Student: The target is the T9SS type A sorting domain-containing protein from an Ignavibacteria bacterium.

Target sequence: MRYDLPQDNFVTIRVYDILGKEVVTLVNENKEAGRYLVSFNAANFSSGIYFYTIQAGEYEHTRRMTMLK

Starting nanobody: EVQLVESGGGLVQPGGSLRLSCAASGFTIDDRNIAWFRQAPGKEREGVSGIIVILGRPYYADSVKGRFTISSDNAKNTVYLQMNSLRPEDTAVYYCARKRRVFQRSLDPEDVRYWGKGTLVTVSS

In silico complex, binder last:
Amino acid sequence: MRYDLPQDNFVTIRVYDILGKEVVTLVNENKEAGRYLVSFNAANFSSGIYFYTIQAGEYEHTRRMTMLK
Amino acid sequence: EVQLVESGGGLVQPGGSLRLSCAASGFTIDDRNIAWFRQAPGKEREGVSGIIVILGRPYYADSVKGRFTISSDNAKNTVYLQMNSLRPEDTAVYYCARKRRVFQRSLDPEDVRYWGKGTLVTVSS
């Protein structure tokens, strides 16, 4: 999973299942501006549809992702 | 500019029905959490219902479950609140709201990022 951070900010990336339950937090820290690759370890999760949110400052975006095992 | 514009309020008899609309502009509702709150005279603003639009998942305060239905029409960028079996205690100004977090089912006013201007609903003989 890739994201671009245009300026230094506190970044939160959380993953949710189709019921809207948080299943993992991938990022929860201050990060410098830059481009990032975040790994998601699927070993403990079922195949299916998940959602992730990226929050940095006032911006929050949600994307669907499909887990295949 | 984020705006939420409510409409559909009015006077209705007890037992009647009313449908409120919340037209959003400045953002798309597709991946947002949109909720309805209400405030009766002399009371604190309280949560009524919300919808996690990306999941199609509605949630309700206990006091309105079974009587109110929230839905969305993403093509019109609009959220609706169908209010059935209305009671005098449902009389309030109803506010549309965009929640701060997409996946939060709370009906706490502190979790709201943007408020609409409100539409008055009066349930009276």

Tutor: The structures and binding effects here may be plausible, but all are computed rather than measured.

Student: Numbering straight along each chain, the first round changes the nanobody by D31T and R57I. Should it bind worse than the start?

Tutor: No, it is predicted to bind better. The start has no reliable placement on the target. Now Thr31 in CDR1 grazes the target's Thr62, and Ile57 in CDR2 rests against the target's Leu19. Pairing two hydrophobic side chains plausibly helps, though neither change is tested alone. Both carry forward into the current lead.

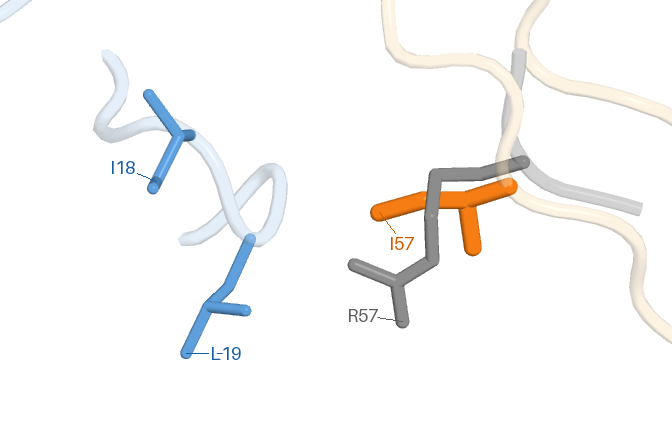
R57I near the target's Ile18 and Leu19, with the old side chain gray, the new one orange and target residues blue. Here and below, any dashes link polar atoms that lie close in one sampled model; the discussion ignores those that don't recur across predictions.

Student: How do R100G and F103D, both in CDR3, alter the interaction?

Tutor: The predicted interaction is greatly diminished, with no dependable pose left. In the lead, Arg100 only brushes the target's Glu60, but Phe103 lies against its Tyr16, Phe51, Thr53 and Thr62. A small, charged aspartate probably suits that partly aromatic surface poorly, and glycine may also loosen the loop.

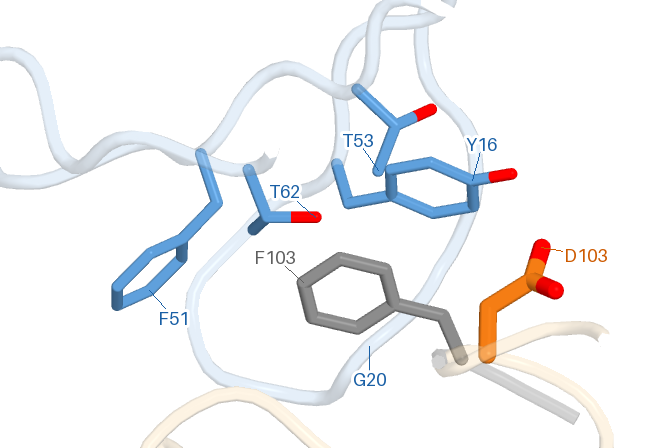
F103D laid onto the earlier design's pose, with the target's Tyr16, Phe51, Thr53 and Thr62.

Student: What's the verdict on R32K, L55Y, R105S and R113G?

Tutor: Unfavorable: much weaker predicted binding, and no settled position. The lead's Arg32 forms a salt bridge with the target's Glu60, Leu55 sits against Ile18 and Phe51, Arg105 hydrogen-bonds to the Leu19 backbone, and Arg113 grazes Glu58. Lysine keeps the charge, but tyrosine may be too bulky, and serine and glycine have far less reach. Their effects can't be separated.

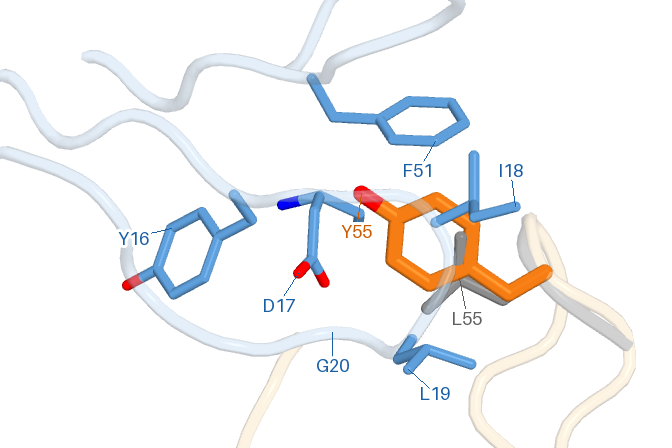
L55Y laid onto the earlier design's pose, near the target's Ile18, Leu19 and Phe51.

Student: Would L55I, I57P, R100L and F103I leave us with a worse binder than the current lead?

Tutor: Yes, far worse by prediction, with its placement uncertain. All the new side chains are nonpolar, so that alone seems insufficient. Isoleucine lacks the flat ring that Phe103 lays near the target's Tyr16 and Phe51, and proline could distort CDR2 where it meets Leu19. The lead also gives up Arg100's light touch on Glu60 in this variant.

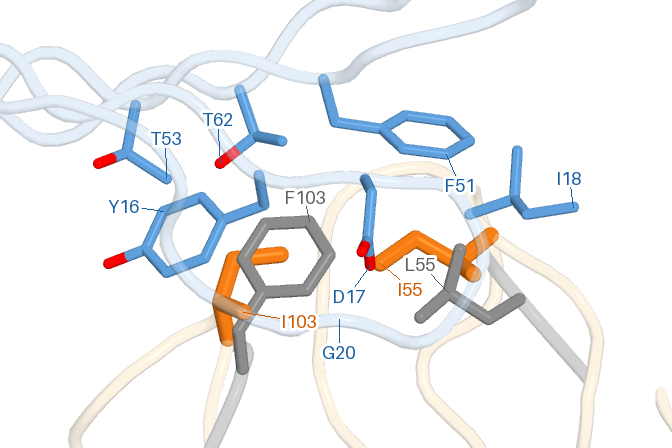
F103I and L55I with the target's Tyr16, Ile18, Phe51, Thr53 and Thr62.

Student: What do L55F, R101S, R105N and R113T do to the interaction?

Tutor: They are predicted to weaken it sharply, leaving no trustworthy pose. Phenylalanine may crowd the spot Leu55 occupies beside the target's Ile18 and Phe51. CDR3 also sheds arginines that reach the target's Leu19 backbone and Glu58. Removing Arg101 might ease repulsion from the target's Arg14, but no net benefit shows.

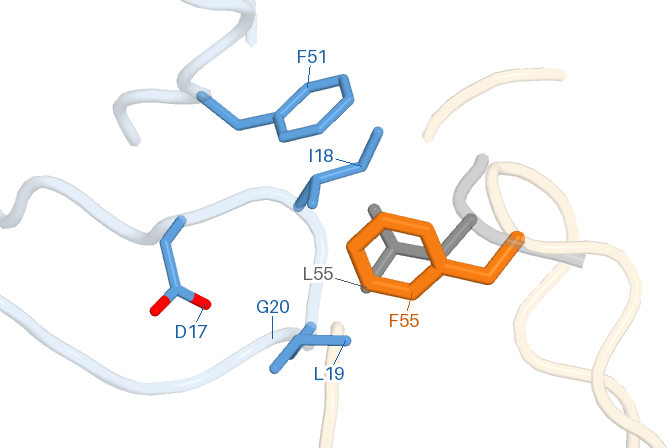
L55F beside the target's Ile18, Leu19 and Phe51.

Student: And the verdict on R32H, I57V, F103G and R105Y?

Tutor: Unfavorable: binding is expected to be much weaker, and no clear pose emerges. Glycine removes the Phe103 ring entirely. Histidine, usually neutral, is a poor substitute in Arg32's salt bridge to the target's Glu60. Valine offers Leu19 less surface, and tyrosine may not reproduce Arg105's backbone hydrogen bond. Any of these could contribute.

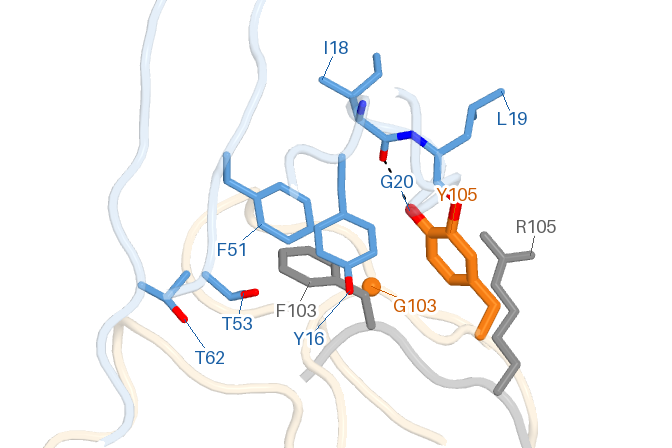
F103G and R105Y with the target's Tyr16, Leu19, Phe51, Thr53 and Thr62.

Student: Should R32K, L55I, G56R and R105F bind worse than the current lead?

Tutor: No, the prediction is better binding. Lys32 keeps the salt bridge to the target's Glu60, and Ile55 keeps the packing against Ile18 and Phe51. Position 56 makes no consistent contact before or after. Phe105 gives up the backbone hydrogen bond and only skims Leu19 and Gly20. Meanwhile the nanobody's unchanged Arg113 now rests on the target's Glu58 and hydrogen-bonds to its backbone, which may explain some of the gain. No single change can take credit, and all four join the lead.

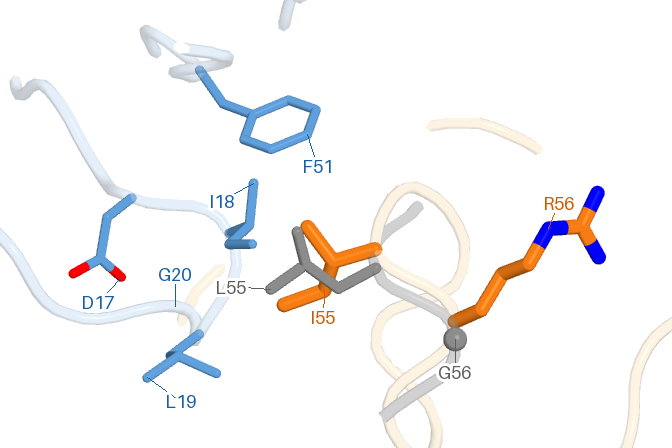
L55I and G56R near the target's Ile18, Leu19 and Phe51.

Student: How is the interaction affected by I55S and R100G?

Tutor: It is heavily diminished in the prediction, with no reliable placement. Small, polar serine probably cannot replace Ile55 against the target's hydrophobic Ile18 and Phe51. Arg100 only grazes the target's Gln55 in this lead, but glycine could matter through loop flexibility.

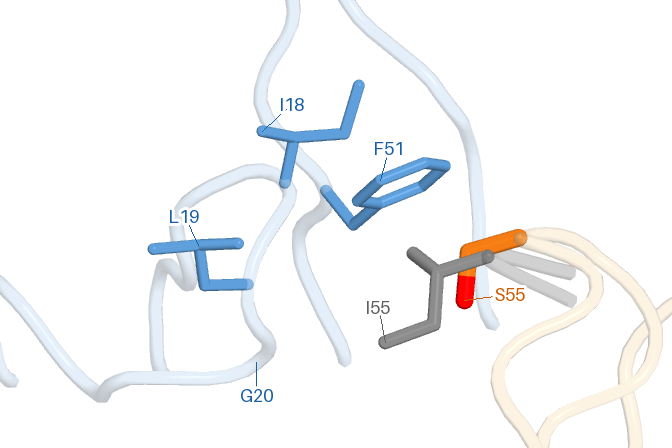
I55S with the target's Ile18, Leu19, Gly20 and Phe51.

Student: What's the verdict on I54M alone?

Tutor: Unfavorable: far weaker predicted binding, without a convincing pose. Ile54 in CDR2 presses against the target's Phe51. Methionine is also hydrophobic, but longer, unbranched and more flexible, so this position seems to need isoleucine's compact shape.

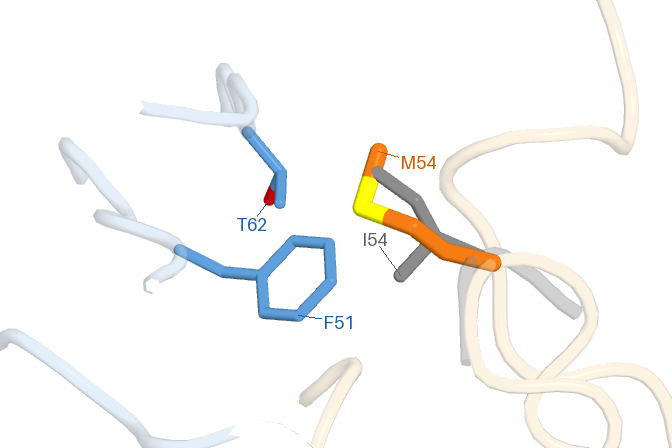
I54M beside the target's Phe51 and Thr62.

Student: Is R101T expected to bind worse than the current lead?

Tutor: Yes, far worse, and the pose becomes uncertain. The nanobody's Arg101 sits close to the target's Arg14, so removing a positive charge looks helpful on paper. The contacts don't explain this result, though the arginine might support the shape of CDR3.

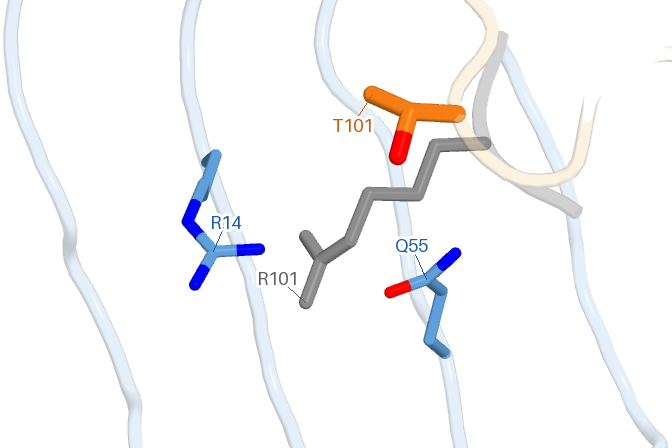
R101T near the target's Arg14 and Gln55.

Student: How do I55A and F103D change the interaction?

Tutor: The modelled interaction is greatly weakened, with no settled position. Ile55 covers the target's Ile18 and Phe51, while Phe103 spans Tyr16, Gly20, Phe51, Thr53 and Thr62. Shrinking one and making the other charged probably strips hydrophobic cover from around Phe51, though their shares are unknown.

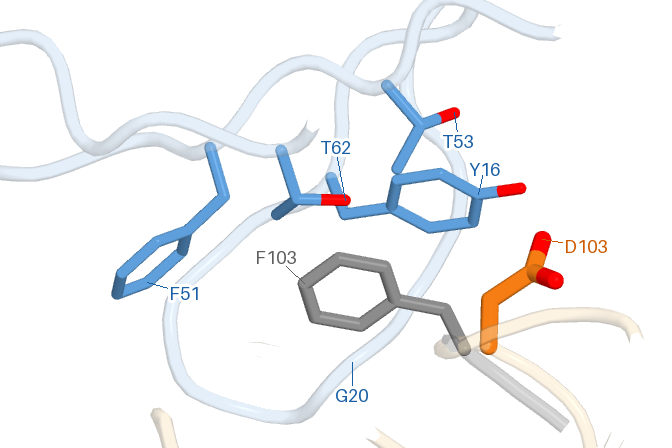
F103D laid onto the earlier design's pose, with the target's Tyr16, Gly20, Phe51, Thr53 and Thr62.

Student: Your verdict on T31D, K32R, I55L and I57R?

Tutor: Unfavorable: weaker predicted binding, although a pose survives. These restore starting residues. Asp31 grazes the target's Thr62 as threonine does, and Leu55 still meets Ile18 and Phe51. Arg57 still lies against Leu19 and even adds a hydrogen bond to its backbone. However, Arg32 only brushes Glu60, where Lys32 has a salt bridge. That loss may contribute, but arginine makes this bridge in an earlier lead, so its surroundings probably matter.

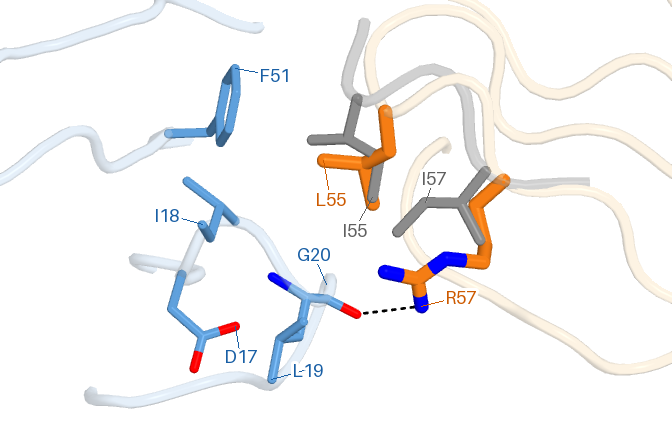
I55L and I57R with the target's Ile18, Leu19 and Phe51.

Student: Should V102D bind worse than the current lead?

Tutor: No, it is predicted to bind far better. Val102 in CDR3 makes only slight contact with the target's Glu60 and Thr62. Asp102 nestles against both, hydrogen-bonds to Thr62 and forms a backbone hydrogen bond with Glu60. These bonds apparently outweigh having two negative charges close together.

Other nanobody residues adjust. Lys32 trades its salt bridge for a hydrogen bond to the Glu60 backbone, and Arg101 gains one to the target's Tyr16. Arg113 loses its bond to the Glu58 backbone, but has a salt bridge with that residue. This variant becomes the lead.

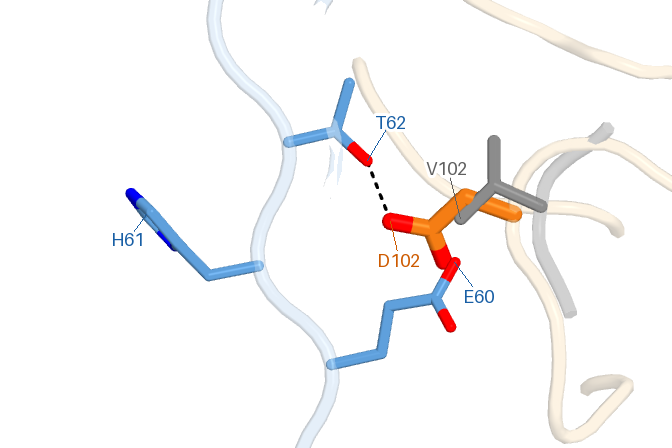
V102D beside the target's Glu60, His61 and Thr62.

Student: What do K32R, R100W, D102E and F103W do to the interaction?

Tutor: They are predicted to diminish it severely, leaving no dependable pose. Every replacement is larger. Glutamate keeps Asp102's charge but may overshoot the target's Thr62, and arginine may not preserve Lys32's bond to the Glu60 backbone. Tryptophans could crowd both Phe103's seat by Tyr16 and Phe51 and the spot where Arg100 grazes Glu60.

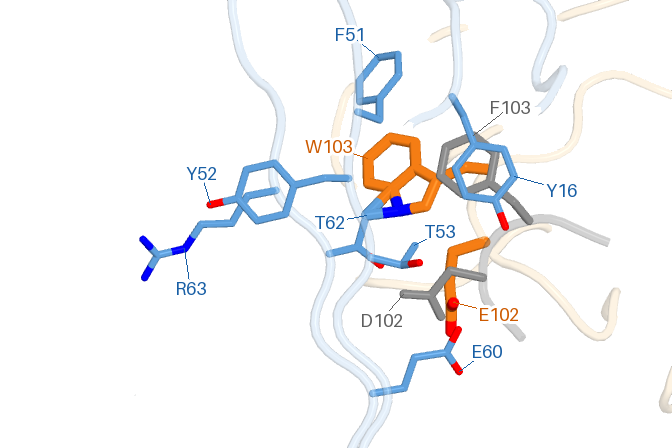
F103W and D102E with the target's Tyr16, Phe51, Thr53, Glu60 and Thr62.

Student: What's the verdict on K32R with D111A?

Tutor: Unfavorable: much weaker predicted binding, and no clear placement. Again arginine may disturb Lys32's hydrogen bond to the target's Glu60 backbone. Asp111 in CDR3 has no consistent target contact, but could help organize the loop. The contacts can't tell us which matters.

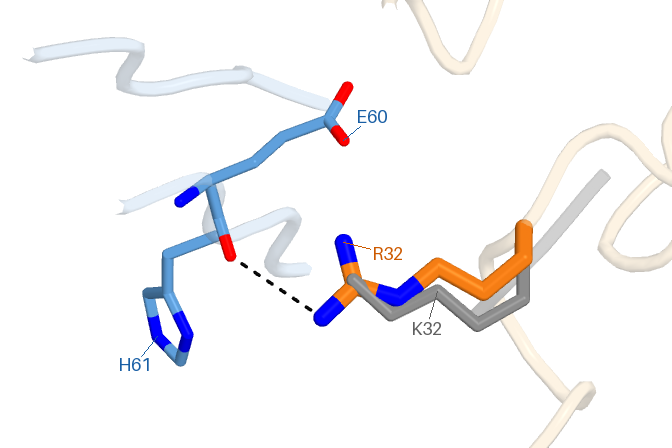
K32R near the target's Glu60 and His61.

Student: Would R101K, F103Y, F105M and R113P bind worse than the current lead?

Tutor: Yes, far worse in the prediction, with no reliable pose. Proline cannot make Arg113's salt bridge to the target's Glu58, and lysine may miss Arg101's hydrogen bond to Tyr16. Tyrosine adds a hydroxyl where Phe103 fits against the target, while methionine alters Phe105's light contact with Leu19 and Gly20. None is isolated as the cause.

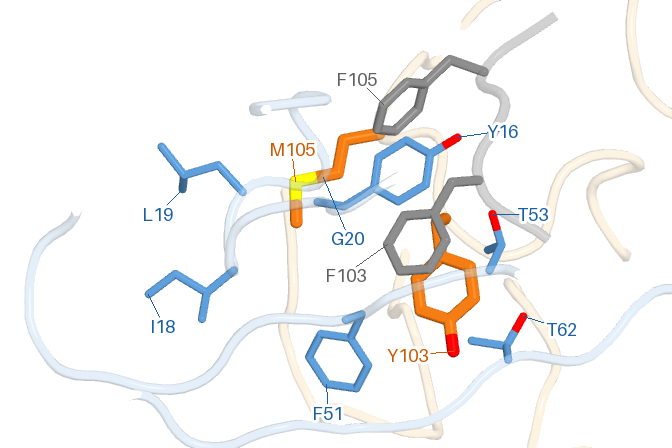
F103Y and F105M with the target's Tyr16, Leu19, Gly20, Phe51 and Thr53.

Student: Which design comes out best overall?

Tutor: The one carrying D31T, R32K, L55I, G56R, R57I, V102D and R105F. It is predicted to bind far better than the start, with a confidently modelled interface.

Final nanobody: EVQLVESGGGLVQPGGSLRLSCAASGFTIDTKNIAWFRQAPGKEREGVSGIIVIIRIPYYADSVKGRFTISSDNAKNTVYLQMNSLRPEDTAVYYCARKRRDFQFSLDPEDVRYWGKGTLVTVSS

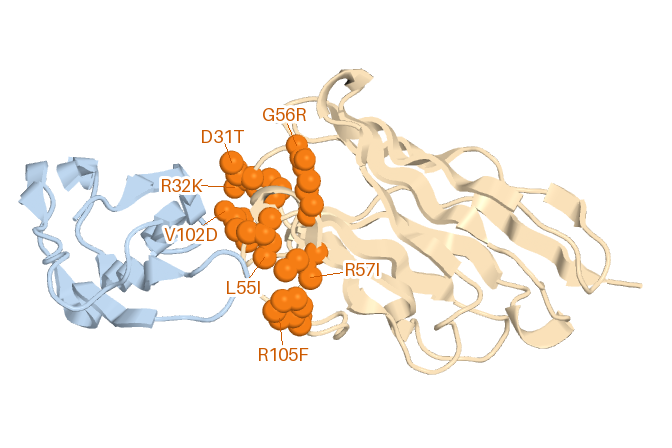
The whole final complex, with the target pale blue, the nanobody pale orange and side chains that differ from the start as orange spheres.

Student: So what does this target want from a binder?

Tutor: The predictions favor hydrophobic cover for the target's Ile18, Leu19 and Phe51, supplied by the nanobody's isoleucines at 54, 55 and 57. Leucine at 55 and arginine at 57 can also make that contact. Beside them, Phe103 lies across the target's Tyr16, Gly20, Phe51 and Thr53.

Around the target's Glu60 and Thr62, they favor well-placed hydrogen bonds, from the short, polar Asp102 and from Lys32. Long, positive side chains complete the interface, with Arg101 reaching the target's Tyr16 and Arg113 its Glu58.

They argue against methionine at 54 and threonine at 101, each unfavorable alone. With less certainty, since other changes come along, they also discourage replacing Phe103, putting small or aromatic residues at 55, and replacing Arg100 or Arg113. Nearby like charges are not reason enough to remove a residue, as the predictions favor both Arg101 and Asp102 despite them.